# A nanobody against a Rothia DUF7710 protein

The binder covers a patch of strands and neighbouring loops on the DUF7710 domain-containing protein from Rothia, a surface mixing small polar, hydrophobic and acidic side chains. All complexes here are models, and the binding outcomes are predicted from them, not measured.

Target: MDELYIWVVQGSSASFPSAIFSSREKAVRWIEKYKISGILSKYPLDISIYDWAITQGLFKPKRDDQKTPGFIQSFSTVHIEDSQYVDGVEEG

Starting nanobody: QVQLVETGGGLVQPGGSLRLSCTASGFTLSKHWVTWYRQAPGKQRELVAVISRKGSYTNYTDSVRGRFTISRDNTKNMVYLQMNSLKPEDTAVYYCNVHHLSSWGQGTQVTVSS

Modelled complex:
């Protein structure tokens, strides 16, 4: 089963993402065009970050508080792949 | 266990200086864009300063620009916030965080009073 991914751009001082692309190449072209400073993240499509992390073996809920709606709805992980850009150029 | 630890807070007089430190356990801090936030009693948590993965980009909220300096030492896996010319309005609990981490550390209290 192939997972689909989307590419989300959030600016360095933004509270929310400003762009979502179906491929990394489209996202990078947009970032370069406008000289964006921010973070480009790879998100799995049609699966929550919580469920994705469990499926990938990156997280196992051990405590009951890790299974509550509050925990699940706010869940994220440092294992989400990202790249950082400064003035349209990837910071390596 | 993924967690961030903030240290270096304290009580200082107006005009004083403090240096805050941010460290990580359970992951490598040097791979992440790091943001310092602060929260004063009764207020929402606000962004203070940001530093990119390698330190080539920094930015600050206007009220601290010129007084605070965010920096990092990736050989020590550390991020710092040097706070100079402190004012009473800088009094808050200070937190560091990284993109994609939804949990917060305990923070470090900074109190500026005469």
């Amino acid at each position: 089963m192939d997972e689909l991914y989307i590419w989300v751009v959030q600016g360095s001082s933004a509270s929310f993402p400003s762009a979502i692309f179906s491929s990394r190449e489209k996202a990078v072209r947009w970032i370069e065009k406008y000289k964006i400073s921010g973070i480009l993240s790879k998100y799995p499509l049609d699966i929550s970050i919580y469920d994705w992390a469990i499926t990938q073996g990156l997280f196992k809920p051990k405590r009951d508080d890790q299974k509550t709606p509050g925990f699940i709805q706010s869940f994220s992980t440092v294992h989400i792949e990202d790249s950082q850009y400064v003035d349209g150029v990837e910071e390596g | 266990q993924v967690q961030l630890v903030e240290t270096g807070g304290g009580l200082v007089q107006p005009g004083g200086s403090l240096r805050l430190s941010c460290t990580a356990s359970g992951f490598t801090l040097s791979k992440h864009w790091v943001t310092w936030y602060r929260q004063a009693p009764g207020k929402q948590r606000e962004l203070v300063a940001v530093i990119s993965r390698k330190g080539s980009y920094t930015n600050y909220t206007d009220s601290v620009r010129g007084r605070f300096t965010i920096s990092r030492d990736n050989t020590k896996n550390m991020v710092y916030l040097q706070m100079n010319s402190l004012k009473p309005e800088d009094t808050a609990v200070y937190y560091c965080n990284v993109h994609h981490l939804s949990s917060w550390g305990q923070g470090t209290q900074v109190t500026v009073s005469s």

Numbering runs sequentially along each chain. Every substitution is made in the nanobody, and each step is compared with the template, the best design so far.

## CDR2 and the neighbouring loops

Step 1. CDR2's Arg53 forms a salt bridge with target Asp82 and contacts target Gln84 and Glu91. What does valine in place of Arg53 do?

Prediction: The substitution is predicted to be harmless. Only the backbone hydrogen bond to target Glu91 survives, so the salt bridge appears dispensable. The template stays.

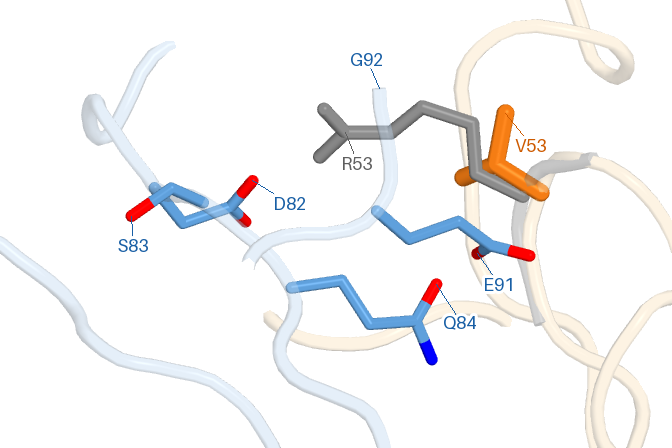
Valine in place of Arg53 near target Asp82, Gln84 and Glu91, with the old side chain gray, the new one orange and target residues blue. Only one of the repeated predictions is pictured each time, with dashes for its possible hydrogen bonds; the discussion ignores those that don't recur across predictions.

Step 2. In CDR1, Phe27 touches target Val78, and Trp33 covers target Ser12, Gly38, Ile39 and Gln84. CDR2's Ser52 hydrogen-bonds to target Glu91. What follows from leucine in place of Phe27, threonine in place of Trp33 and proline in place of Ser52?

Prediction: This is a poorer predicted binder and is dropped. No reliable pose emerges, so contacts cannot explain the loss.

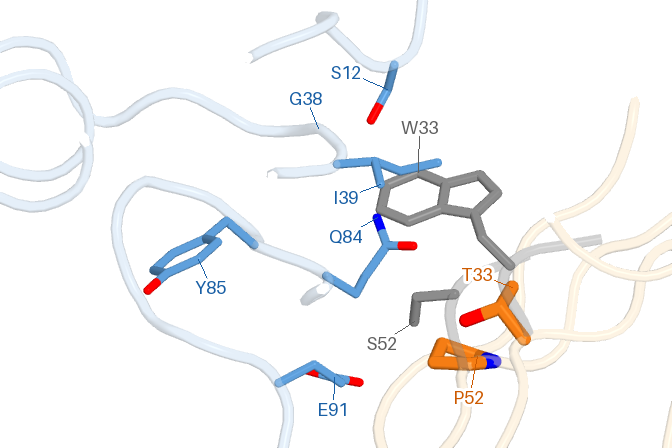
Threonine in place of Trp33 and proline in place of Ser52, with target Ser12, Ile39, Gln84 and Glu91.

Step 3. Like Phe27, CDR3's Leu101 rests against target Val78. What about leucine in place of Phe27, threonine in place of Leu101 and asparagine in place of Ser52, the partner of target Glu91?

Prediction: Computed binding is about the same, and the template stays. Leu27 and Thr101 make no lasting contact, while Asn52 grazes target Val86 and Glu91. A new backbone hydrogen bond from binder His100 to target Val78 may compensate.

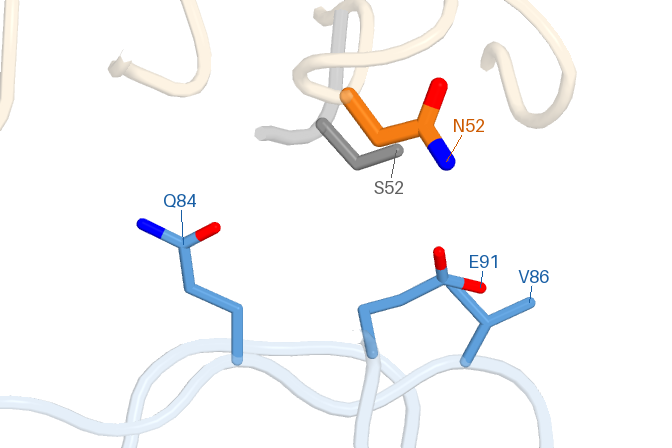
Asparagine in place of Ser52, with target Gln84, Val86 and Glu91.

Step 4. Trp33 and CDR2's Tyr57 flank target Ser12, with Tyr57 also reaching target Ser37 and Val86. CDR3's Ser102 meets target Phe75 and Ser76. How does the binder fare with leucine in place of Trp33, glutamine in place of Tyr57 and leucine in place of Ser102?

Prediction: The set is predicted to destabilize the complex greatly and is discarded. Losing both aromatic rings may matter, but without a dependable pose the cause is unclear.

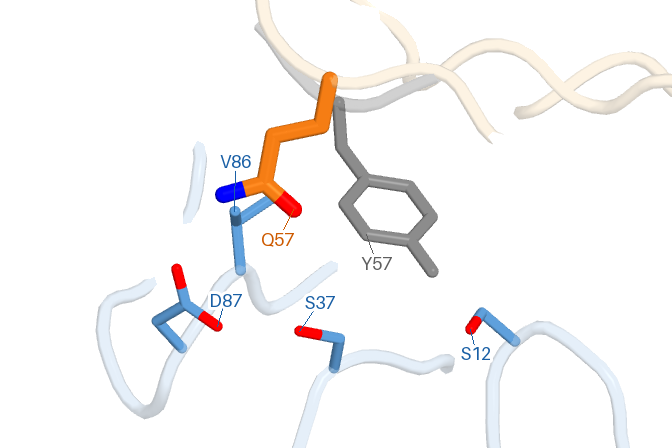
Glutamine in place of Tyr57, with the variant laid onto the earlier design's pose near target Ser12, Ser37 and Val86.

Step 5. CDR2's Ser56 hydrogen-bonds to target Glu91 through backbone and side chain. What happens with aspartate in place of Ser56?

Prediction: Little changes in predicted binding, and the template stays. Asp56 puts like charges together, and Trp33 loses contacts. A new hydrogen bond from Arg53 to the backbone of target Asp82 may offset this.

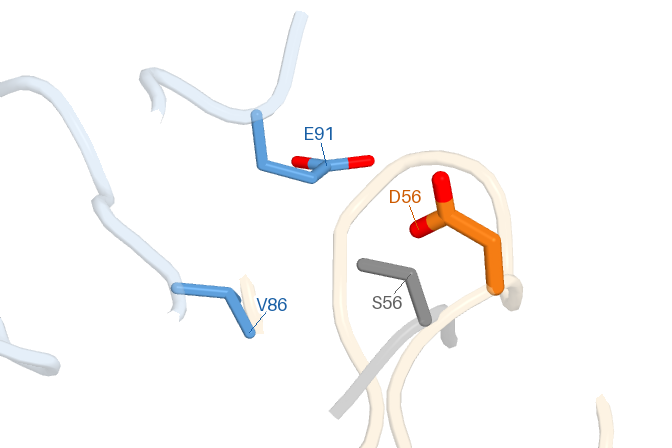
Aspartate in place of Ser56, with target Val86 and Glu91.

Step 6. CDR1's His32 leans on target Val78. What is the effect of threonine in place of His32?

Prediction: It is computed to be neutral and is not adopted. Thr32 only brushes target Gln84, suggesting that the ring contributes little.

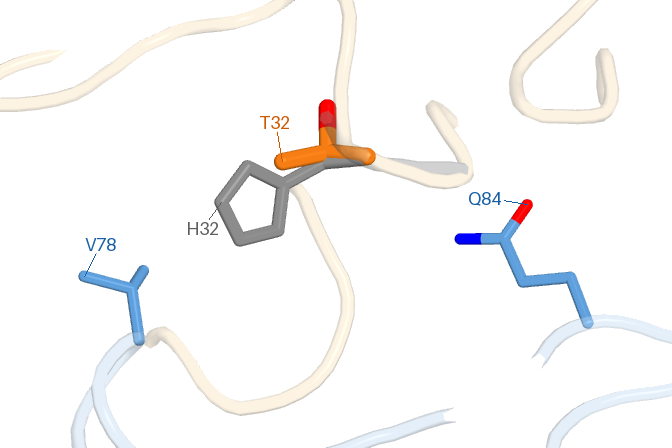
Threonine in place of His32, with target Val78 and Gln84.

## CDR3 and the target's strands

Step 7. CDR3's His100 hydrogen-bonds to target Ser41, Tyr43, Ser76 and Thr77 and lies against target Ile80 and Asp82. Trp33 covers target Ser12 and Ile39, and Ser56 bonds to target Glu91. What comes of glutamine in place of Trp33, methionine in place of Ser56 and glutamine in place of His100?

Prediction: Together they are predicted to boost binding, and all enter the template. Gln33 hydrogen-bonds to target Ser12 and Gln84 while still touching Ile39, so an amide plausibly suits this polar patch. Met56 lies along target Glu91, keeping the backbone bond. Gln100 touches target Ile80 and bonds to Asp82 but loses the rest of histidine's network.

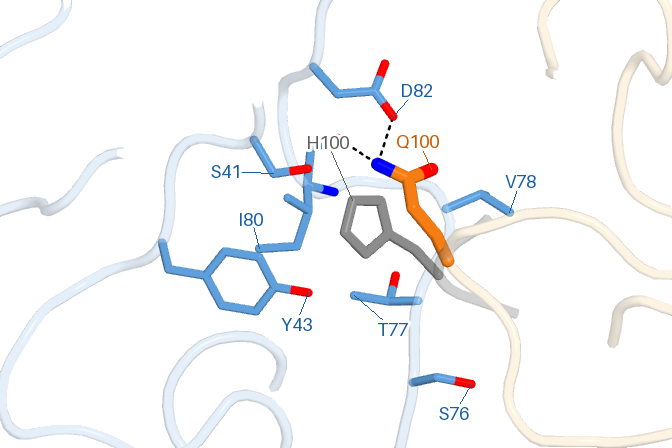
Glutamine in place of His100, with target Ser41, Tyr43, Ile80 and Asp82.

Step 8. With Gln100 contacting target Ile80 and Asp82, what does histidine in place of Gln100 do?

Prediction: The reversal is computed to be favorable and is kept. His100 regains its bonds to target Ser41, Tyr43, Ser76 and Thr77 and also bonds to Asp82, probably because its compact polar ring fits among them. The previous gain therefore seems to come from Gln33, Met56 or both.

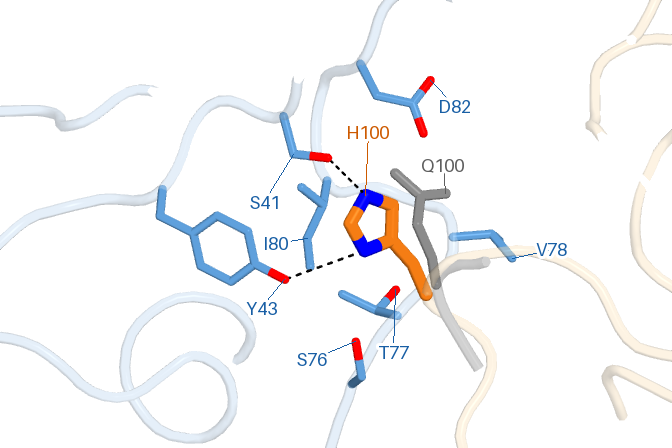
Histidine in place of Gln100, with target Ser41, Tyr43, Thr77 and Asp82.

Step 9. Ser52 contacts target Gln84 and Glu91, CDR2's Gly55 skims Glu91, and Leu101 touches target Val78. What about isoleucine in place of Ser52, phenylalanine in place of Gly55 and tyrosine in place of Leu101?

Prediction: This much poorer predicted binder is set aside. Each new side chain is larger, so crowding is possible, but no trustworthy pose shows it.

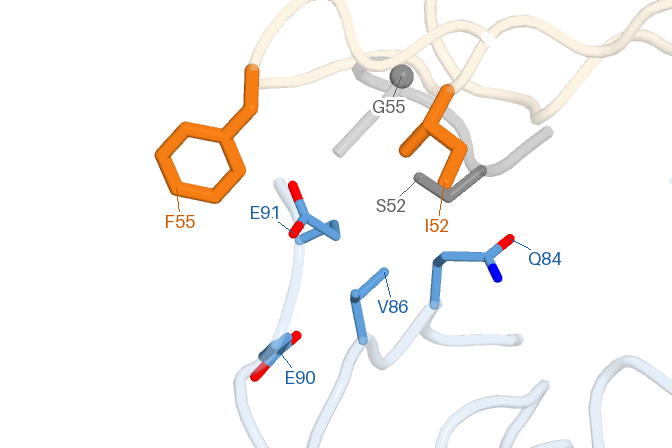
Isoleucine in place of Ser52 and phenylalanine in place of Gly55, with target Gln84, Val86 and Glu91.

Step 10. Leu101 makes hydrophobic contact with target Val78. What follows from glutamate in place of Leu101?

Prediction: Glutamate is predicted to stabilize the complex and joins the template. It hydrogen-bonds to the backbone of target Val78, which leucine's side chain cannot do. Binder Val98 now meets Val78 and Ser102 gains contacts with target Phe75 and Ser76, suggesting a better-seated CDR3.

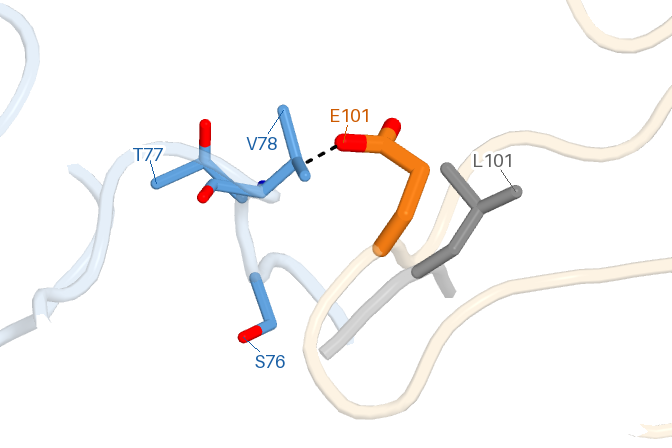
Glutamate in place of Leu101, with target Ser76, Thr77 and Val78.

Step 11. Phe27 touches target Val78, and CDR3's His99 lies against target Gln10 and Ile39. What results from leucine in place of Phe27 and glutamine in place of His99?

Prediction: The pair is predicted to be helpful, and both carry forward. Leu27 scarcely reaches target Val78, while Gln99 hydrogen-bonds to target Gln10 and still touches Ile39. That amide pairing could explain the gain, though neither substitution is tested alone.

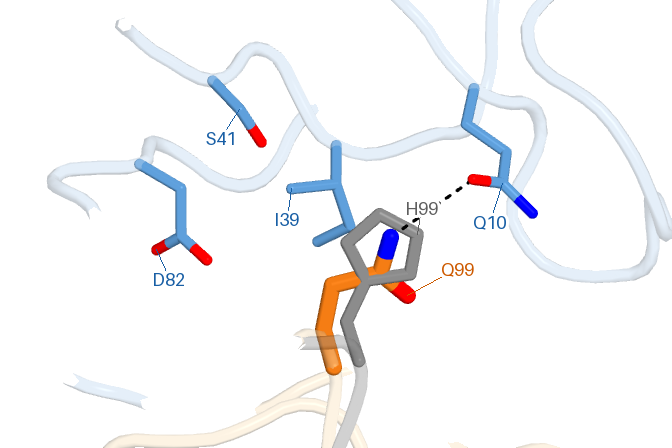
Glutamine in place of His99, with target Gln10 and Ile39.

## Around target Asp82 and Gln84

Step 12. Ser52 sits against target Gln84 and hydrogen-bonds to target Glu91. What does isoleucine in place of Ser52 do alone?

Prediction: It is predicted to diminish binding sharply and is rejected. Ile52 touches both residues but loses the hydrogen bond, and Gln33 loses contacts with target Ser12 and Ile39. Since asparagine was tolerated in step 3, a branched, nonpolar side chain probably fits badly here.

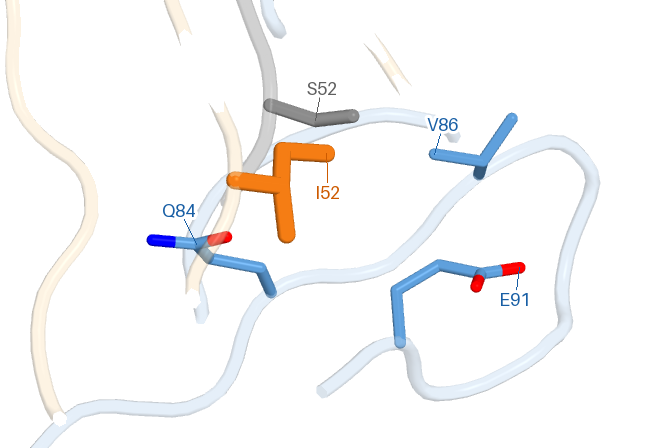
Isoleucine in place of Ser52, with target Gln84, Val86 and Glu91.

Step 13. His100 is enclosed by target Ser41, Tyr43, Ile80 and Asp82. What happens with arginine in place of His100?

Prediction: Arginine is computed to be strongly unfavorable, so histidine stays. Arg100 gains a salt bridge with target Asp82 but loses the Tyr43 hydrogen bond, and Ser102 comes away from target Phe75 and Ser76. The long side chain may displace the loop.

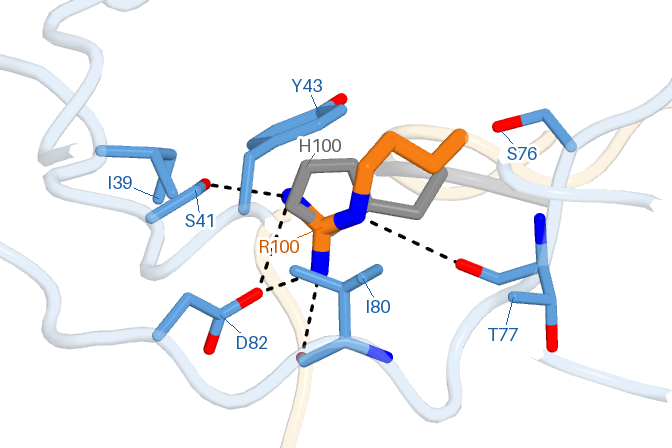
Arginine in place of His100, with target Ser41, Tyr43, Ile80 and Asp82.

Step 14. Ser52, Arg53 and, faintly, Gly55 meet target Glu91, and Arg53 also pairs with target Asp82. What about threonine in place of Ser52, lysine in place of Arg53 and leucine in place of Gly55?

Prediction: The combination is predicted to be very harmful and is dropped. None of the new residues holds target Glu91, and Lys53 bonds only to the backbone of target Asp82. Gln33 loses contacts as in step 12, hinting that threonine's similar branching is unwelcome, although this step cannot isolate it.

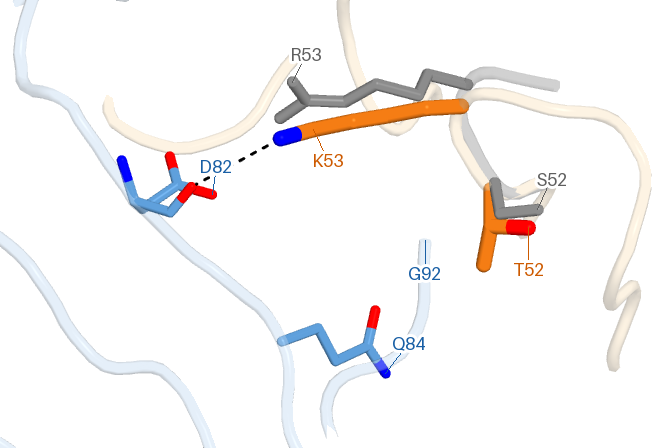
Lysine in place of Arg53 and threonine in place of Ser52, with the old binder laid onto the new pose near target Asp82, Gln84 and Gly92.

Step 15. His100 hydrogen-bonds to target Ser41, Tyr43 and Asp82. What is the effect of asparagine in place of His100?

Prediction: Predicted binding holds about level, and the template stays. Asn100 loses target Asp82 but keeps the Ser41, Tyr43 and backbone bonds. Its polar atoms reach about as far as histidine's, which may be why it serves where the longer glutamine and arginine fall short.

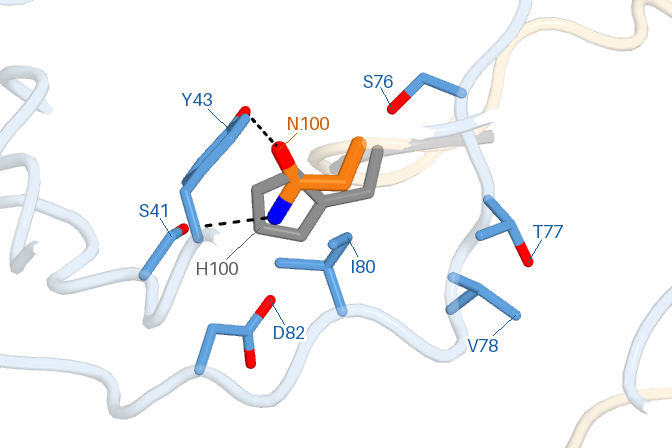
Asparagine in place of His100, with target Ser41, Tyr43, Ile80 and Asp82.

## The target's Ser74 to Val78 stretch

Step 16. His100 bonds to target Ser76 and Thr77, Glu101 now rests against target Val78, and Ser102 contacts target Phe75 and Ser76. What comes of arginine in place of His100, aspartate in place of Glu101 and asparagine in place of Ser102?

Prediction: They are predicted to destabilize the complex severely and are discarded. Arg100 pairs with target Asp82 but loses Thr77, the shorter Asp101 finds no stable partner, and Asn102 shifts to target Ser74. Given step 13, arginine alone could account for the loss.

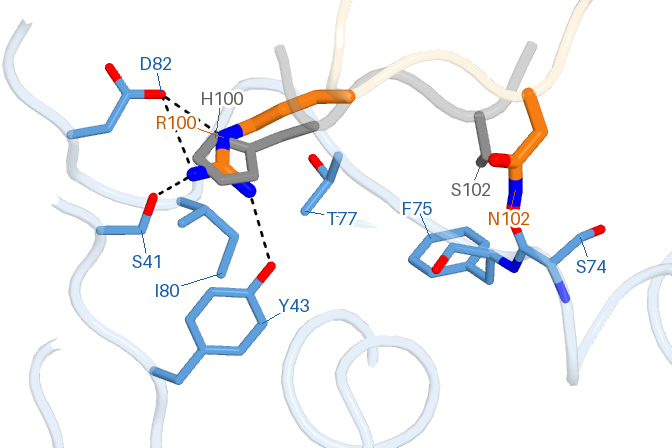
Arginine in place of His100 and asparagine in place of Ser102, with target Ser41, Tyr43, Ser74 and Asp82.

Step 17. Leu27 grazes target Val78, and Ser102 hydrogen-bonds to the backbone of target Ser76. What about phenylalanine in place of Leu27 and asparagine in place of Ser102?

Prediction: The pair is computed to be unfavorable and is not kept. Phe27 regains target Val78, but Asn102 again trades target Phe75 and Ser76 for Ser74, and His100 no longer presses against target Asp82. Either substitution could be responsible.

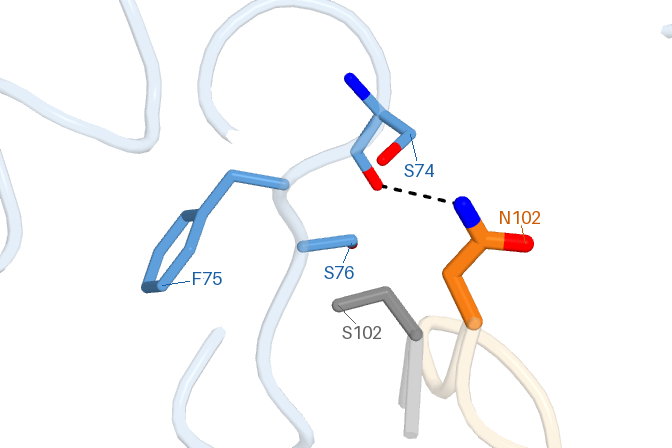
Asparagine in place of Ser102, with target Ser74, Phe75 and Ser76.

## What the target wants

The best design is the template from step 11, a far better predicted binder than the start, with a confidently modelled interface. It differs by Leu27, Gln33, Met56, Gln99 and Glu101.

Final nanobody: QVQLVETGGGLVQPGGSLRLSCTASGLTLSKHQVTWYRQAPGKQRELVAVISRKGMYTNYTDSVRGRFTISRDNTKNMVYLQMNSLKPEDTAVYYCNVQHESSWGQGTQVTVSS

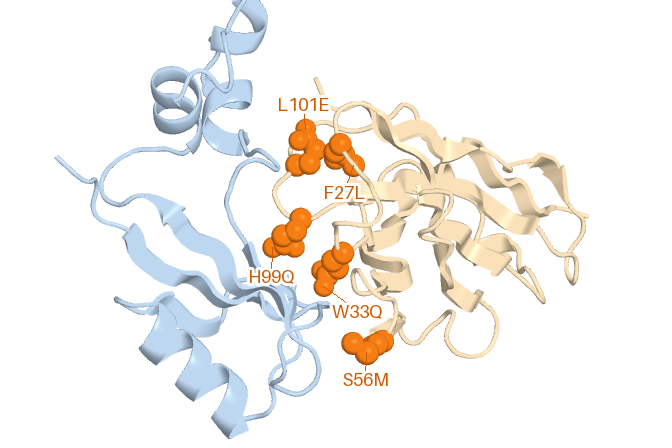
The final complex, with the target pale blue, the binder pale orange and side chains that differ from the start as orange spheres.

In CDR3, the predictions favor a compact polar side chain at binder position 100, histidine or asparagine, bonding to target Ser41 and Tyr43 while its backbone holds target Ser76 and Thr77. They favor glutamate over leucine at 101, beside target Val78, and probably a small serine at 102.

In CDR2, they favor a small polar residue at 52, best supported by serine, with the loop's backbone bonding to target Glu91. Glutamines at binder positions 33 and 99 suit target Ser12, Gln84 and Gln10, though they, like Met56 and Leu27, were favored only in combinations. Positions 32 and 53 tolerate the smaller residues tried.

The predictions argue most clearly against isoleucine at 52 and against arginine or glutamine at 100, with weaker evidence against bulk at 55 and asparagine at 102. Overall they favor well-fitted hydrogen bonding over salt bridges to target Asp82.